# Side-chain changes in a nanobody designed against a DUF1934 family protein

The surface covered by the starting nanobody was formed mainly by β-strands of the target, a DUF1934 family protein from a Mollicutes bacterium. It combined aliphatic and aromatic side chains with a few charged ones and included some loop residues.

Target sequence: MSKIQINSILKTSNEVIKKEFMGIIIDNKIIYDEDKIKVTILLNKDQLKMKRETSDYCISFAFSNNCTSKCVYNVKKPNMVIYLNVETKCLIIDDNRIIIEYDLYQEKELIESVMFELMYEVIR

Starting nanobody: EVQLAESGGGLVEPGGSLRLSCAASGRLSGVLLRGWGRQAPGKQRELVATISNSDETGYVDSVKGRFTISRDNAKNTVYLQMNSLKPEDTAVYYCNAIRLRHLLNPEESWGQGTQVTVSS

Backbone model:
Amino acid sequence: MSKIQINSILKTSNEVIKKEFMGIIIDNKIIYDEDKIKVTILLNKDQLKMKRETSDYCISFAFSNNCTSKCVYNVKKPNMVIYLNVETKCLIIDDNRIIIEYDLYQEKELIESVMFELMYEVIR
Amino acid sequence: EVQLAESGGGLVEPGGSLRLSCAASGRLSGVLLRGWGRQAPGKQRELVATISNSDETGYVDSVKGRFTISRDNAKNTVYLQMNSLKPEDTAVYYCNAIRLRHLLNPEESWGQGTQVTVSS
Repeated sequence: MSKIQINSILKTSNEVIKKEFMGIIIDNKIIYDEDKIKVTILLNKDQLKMKRETSDYCISFAFSNNCTSKCVYNVKKPNMVIYLNVETKCLIIDDNRIIIEYDLYQEKELIESVMFELMYEVIR
Repeated sequence: EVQLAESGGGLVEPGGSLRLSCAASGRLSGVLLRGWGRQAPGKQRELVATISNSDETGYVDSVKGRFTISRDNAKNTVYLQMNSLKPEDTAVYYCNAIRLRHLLNPEESWGQGTQVTVSS
């Protein structure tokens, strides 16, 4: 387990949001809090899974280059599941850097195109 | 913004039926008409019926078997058929919608509400 300093950049059609967090890395898992949201990122060779969870919901993404996958939005009370489609345009996992470009769909309707970059470095 | 307009409330005798409608307008991109909530006097608002984007439905125990939620995507409208109404169903009923966005939290919207009163 290592403590990390995280810098993220989120770009959408109308916004650029830069944030800094403190987190941890355990093997291939990155965990940090973004305000009230617990973010868990699992890194595999060619795939990235992300979970964003609060007391009210859990949103799960799976990214893999040139693939369409499901984003799963779980509402906790009452229990309800919403499925969205994610088209991964680009996934890069380098030493200490992650880049994800994707399109989010509800059925055939494009909701948003997103670029997400996360850089992290181990803290002594 | 999304605008939500409820209709179909009213006064009904016990055992009666009502059908609520909620029409969505405005910026509809990414909007899911998710369900119906209600708020009885002195109580917190609670979701009582839900419908997912794949038409899976959910109900709280107190209304299961009596209420039926449905959606017409072509009309951007969600319905609540309420049968075998009881005095304890008396509440303001609210339509609920979610606007889904990228990695940020979904935006939740509620309508202005329609009164349902069940009395003898």

All structures and outcomes were computed, and no design was made or assayed. Residues are numbered sequentially along each chain, not by an antibody scheme. In each round, a script changed the baseline, the best design up to that point.

## Round 1: S29N

S29, in the binder's CDR1, formed a hydrogen bond with target E109. No change in affinity was predicted for S29N, and it was not kept. Asparagine bonded instead to the backbone of target I111, apparently trading one polar contact for another of similar value.

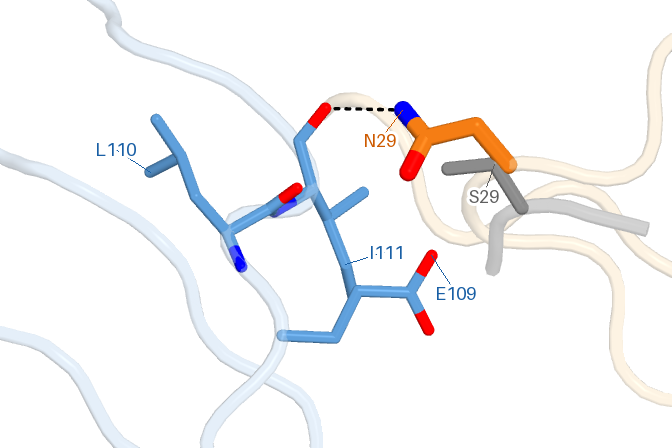
S29N beside target E109, L110 and I111, with the old side chain in gray, the new one in orange and target residues in blue. Each close-up shows one of several predicted models, with close polar atoms joined by dashes; the description keeps to bonds found in a majority of the models.

## Round 2: R34W/R101V

Binder R34 (CDR1) lay against target M80, and R101 (CDR3) formed a salt bridge with target E15. With R34W/R101V in place, predicted binding stayed level, and the baseline stood. Neither new residue made a lasting contact. The binder shifted, bringing its L33 onto target I82 and its H102 into a hydrogen bond with E15, which may have offset the losses.

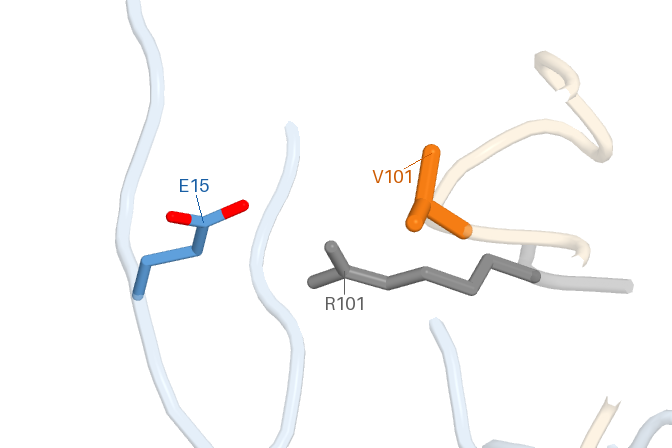
R101V beside target E15.

## Round 3: T50V/R101K

Binder T50 (CDR2) rested on target P78 and M80, while R101 paired with target E15. With T50V/R101K, modelled binding came out far stronger, and this design became the baseline. Both positions kept their partners. Binder L32 moved from target I82 to Y73 and L84, and binder L33 reached target V75. Valine replaces a hydroxyl with a methyl group, which plausibly suits the nonpolar proline and methionine, but neither change was tested alone.

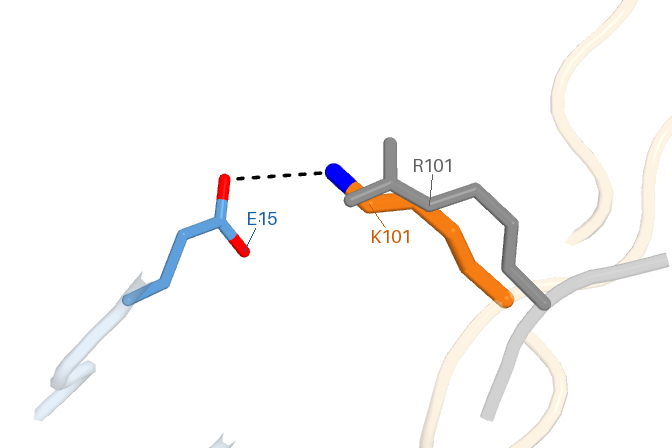
R101K beside target E15.

## Round 4: N105D

In the baseline, binder N105 (CDR3) was hydrogen-bonded to target R52. The predicted affinity was unchanged by N105D, which was set aside. Aspartate formed a salt bridge with R52 and a hydrogen bond with target Y57, but also sat near target E34. Repulsion between the two acids may have cancelled the benefit.

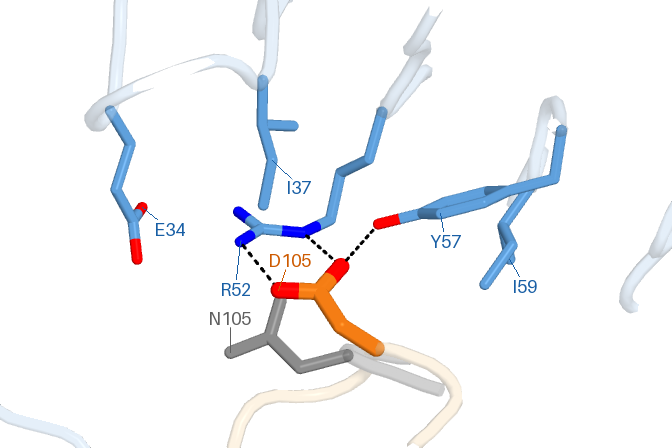
N105D among target E34, I37, R52, Y57 and I59.

## Round 5: L100D

Binder L100 (CDR3) made only light contact with target I59, L84 and I111. With L100D in place, predicted binding fell, so leucine remained. Aspartate grazed target I59 and L104, and binder I98 lost contact with target Y73. A carboxylate is costly to strip of water, and these nonpolar neighbours probably offered little in return.

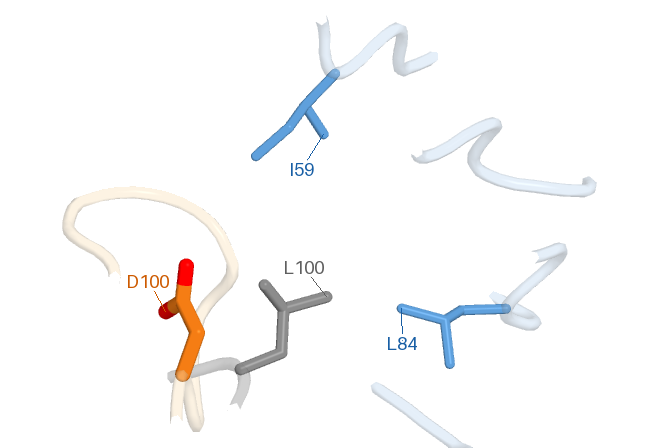
L100D beside target I59 and L84.

## Round 6: Y59F

Binder Y59 (CDR2) only brushed target P78. With Y59F, computed binding was about equal to the baseline's, and the change was dropped. Phenylalanine was just as peripheral, although binder L47 regained contact with P78. The hydroxyl appeared to contribute little.

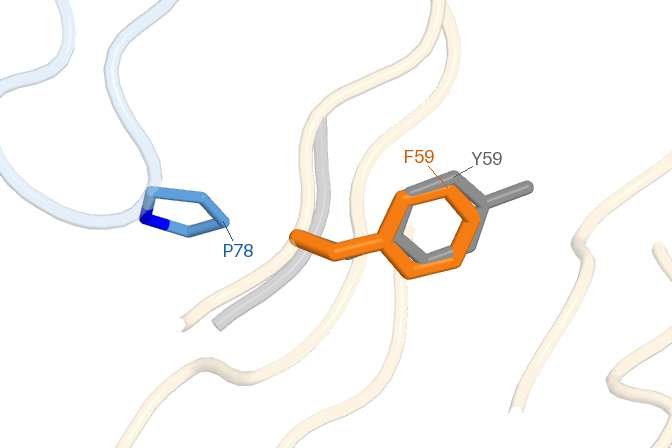
Y59F beside target P78.

## Round 7: L100M

Binder L100 still sat loosely beside target I59, L84 and I111. A gain of affinity was predicted for L100M, and it was carried forward. Methionine packed against target I59, Y73 and L84, while binder L103 added contacts with target F63 and V86. The longer, flexible, unbranched side chain probably reached hydrophobic surface that leucine had barely used.

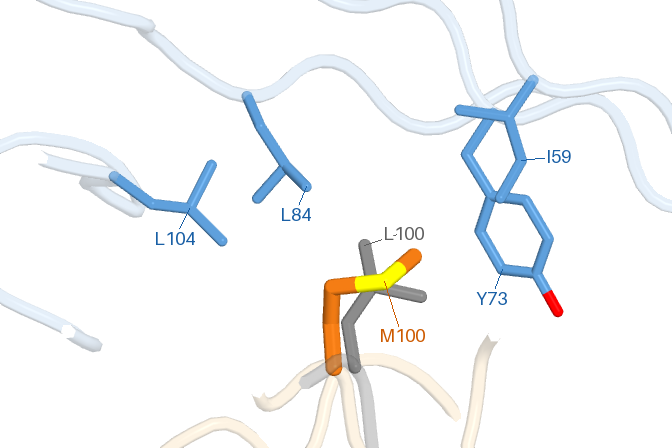
L100M among target I59, Y73, L84 and L104.

## Round 8: V31Y/M100I

Binder V31 (CDR1) grazed target Q106, and M100 lay against target I59, Y73 and L84. With V31Y/M100I in place, predicted binding fell sharply, and the pair was discarded. Tyrosine remained marginal, and isoleucine kept only the Y73 contact. Its shorter, β-branched shape may have fitted poorly, although a cost from V31Y could not be excluded.

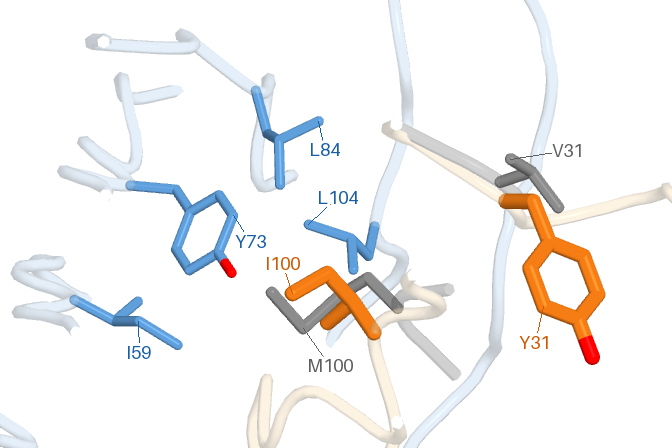
M100I, from V31Y/M100I, among target I59, Y73, L84 and L104.

## Round 9: H102R

Binder H102 (CDR3) rested against target L10. With H102R, modelled binding came out weaker than the baseline's, so histidine stayed. Arginine lay along target E15 and I17 and formed a salt bridge with E15, while binder K101 lost its own. The charge pair thus merely changed hands, and the compact histidine ring may have better suited the surface at L10.

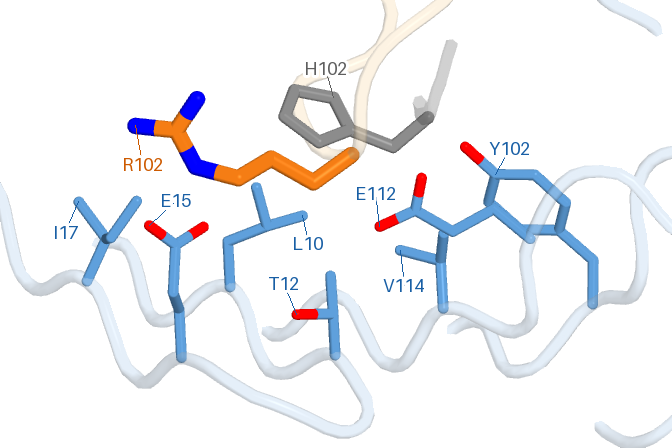
H102R among target L10, T12, E15 and I17.

## Round 10: L103T

Binder L103 (CDR3) was packed among target F61, F63, C71, V86, Y102 and L104, with a backbone hydrogen bond to Y102. No change in affinity was predicted for L103T, and it was not adopted. Threonine only skimmed target L10, but binder M100 moved from target Y73 onto F61 and L104. Leucine's extensive contacts therefore seemed replaceable.

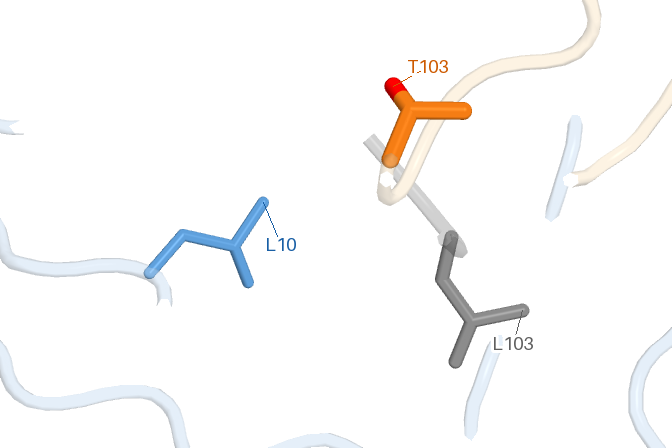
L103T beside target L10, with the old binder laid onto the new pose.

## Round 11: G58Q

Binder G58 (CDR2) lay at the margin of target P78, N79 and M80. With G58Q in place, predicted binding dropped steeply, and glycine was retained. Glutamine touched only N79, and lightly. Binder L32 lost target Y73 and L84, and binder L33 lost M80. A large side chain here may have disturbed the seating of the binder, costing hydrophobic contacts in CDR1.

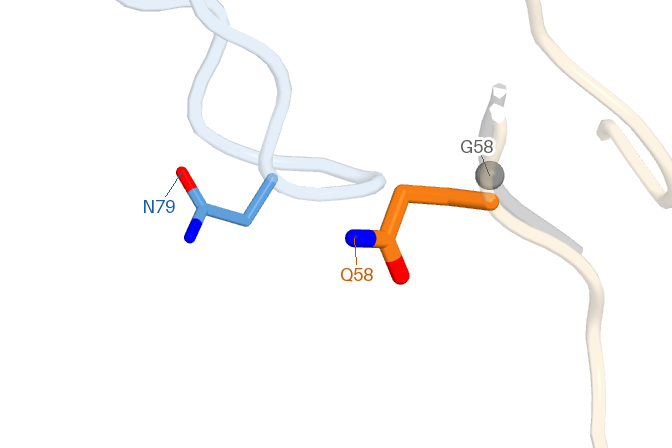
G58Q beside target N79, with the old binder laid onto the new pose.

## Round 12: G30L/H102R

Binder G30 (CDR1) was in slight contact with target I111, and H102 lay on target L10. With G30L/H102R, computed binding came out far weaker, and the baseline was kept. Leucine packed against I111, and arginine contacted target T12, E15 and E112, again pairing with E15. The loss exceeded that for H102R alone, suggesting an added cost from G30L. The new contacts did not explain it, but CDR1 may need glycine's backbone freedom.

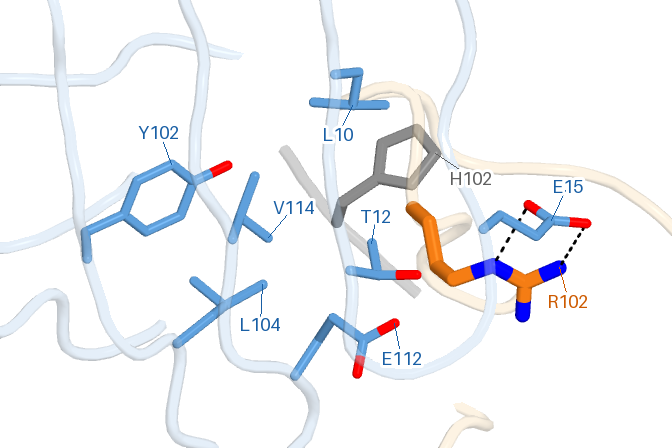
H102R, from G30L/H102R, near target L10, T12, E15 and E112.

## Round 13: L103G

Binder L103 still occupied the hydrophobic cluster around target F61, F63 and Y102. The prediction for L103G was a gain of affinity, and this design became the baseline. Glycine kept the backbone hydrogen bond to Y102. Binder M100 left target Y73 for L104, and binder H102 gained contact with target T12 and a hydrogen bond to E15, which binder K101 released. Since threonine had brought no gain, the benefit may have come from glycine's flexibility letting CDR3 settle differently.

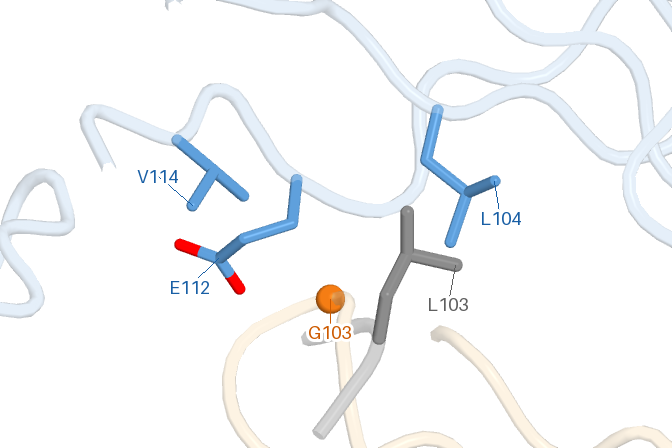
L103G near target L104, E112 and V114, with the old binder laid onto the new pose.

## Round 14: M100V/L104F

In CDR3, binder M100 contacted target I59, L104 and I111, while binder L104 contacted target L10, R52 and F61. With M100V/L104F in place, predicted binding fell sharply, and neither change was kept. Phenylalanine added target M50, Y102 and F116 to its partners, but valine lost I59, and binder I98 lost target Y73. As in round 8, a β-branched residue at position 100 accompanied a large loss, although the bulkier phenylalanine could also have been responsible.

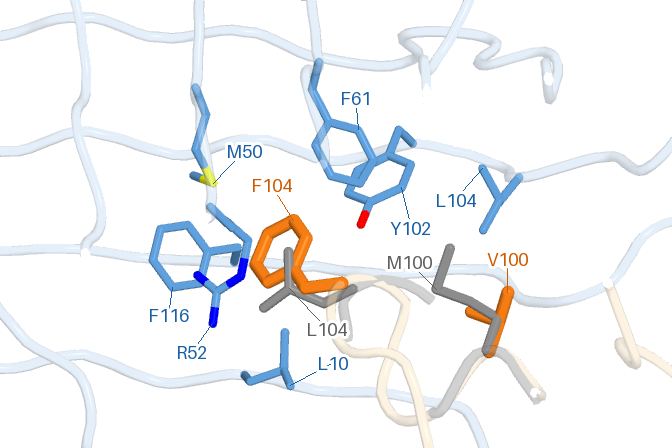
M100V/L104F among target L10, M50, R52, F61, Y102, L104 and F116.

## Round 15: L33I

Binder L33 (CDR1) lay against target M80 and I82. With L33I, modelled binding roughly matched the baseline's, and leucine stayed. Isoleucine kept both contacts and added target Y73, suggesting that this patch accepted either aliphatic shape.

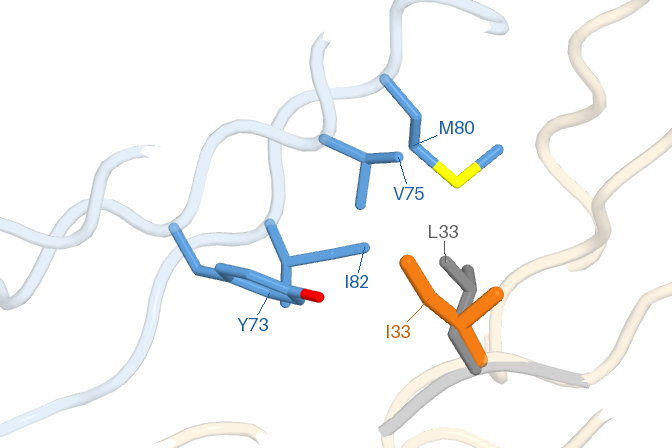
L33I among target Y73, V75, M80 and I82.

## Round 16: S52D

Binder S52 (CDR2) made only glancing contact with target M80. No change in affinity was predicted for S52D, and it was not taken up. Aspartate packed against target M80 and I82, but placing a charge beside nonpolar side chains may have offset the closer fit.

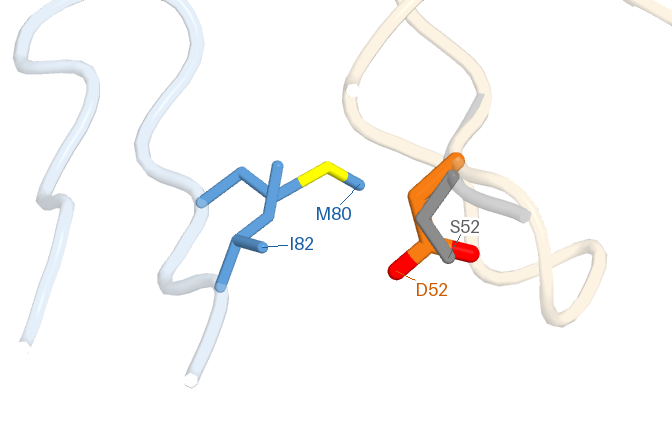
S52D beside target M80 and I82.

## The T50V/L100M/R101K/L103G design

The best design overall came from round 13. Its modelled interface was confident, and it was predicted to bind far more strongly than the starting nanobody.

Final sequence: EVQLAESGGGLVEPGGSLRLSCAASGRLSGVLLRGWGRQAPGKQRELVAVISNSDETGYVDSVKGRFTISRDNAKNTVYLQMNSLKPEDTAVYYCNAIRMKHGLNPEESWGQGTQVTVSS

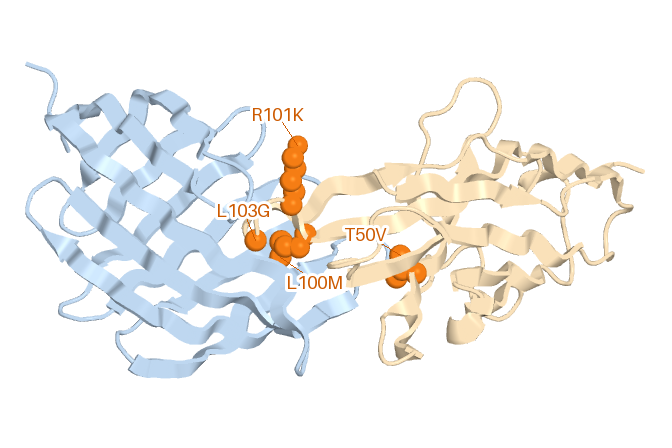
The final complex, with the target in pale blue, the binder in pale orange and side chains that differ from the start as orange spheres.

## What the predictions favor on this target

The predictions favored nonpolar coverage of the target's strands and the loop at P78. Binder L32 and I98 covered target Y73, L33 covered M80 and I82, and L47, V50 and V60 gathered around P78. Position 33 accepted leucine or isoleucine, and valine at 50 was supported only together with K101.

In CDR3, the models preferred flexible, hydrophobic methionine at 100, facing target I59, L104 and I111. They favored histidine at 102, near target L10 and E15, and glycine at 103, with its backbone bonded to target Y102. Binder L104 and P106 completed the packing against target F61 and Y57, respectively, while N53 and N105 supplied hydrogen bonds to target Q106 and R52.

The predictions argued against aspartate at binder position 100, arginine at 102 and glutamine in place of G58. Leucine at 30, tyrosine at 31, β-branched residues at 100 and phenylalanine at 104 appeared only in unfavorable pairs, so the case against each is less certain. New salt bridges and extra contacts did not reliably improve predicted binding.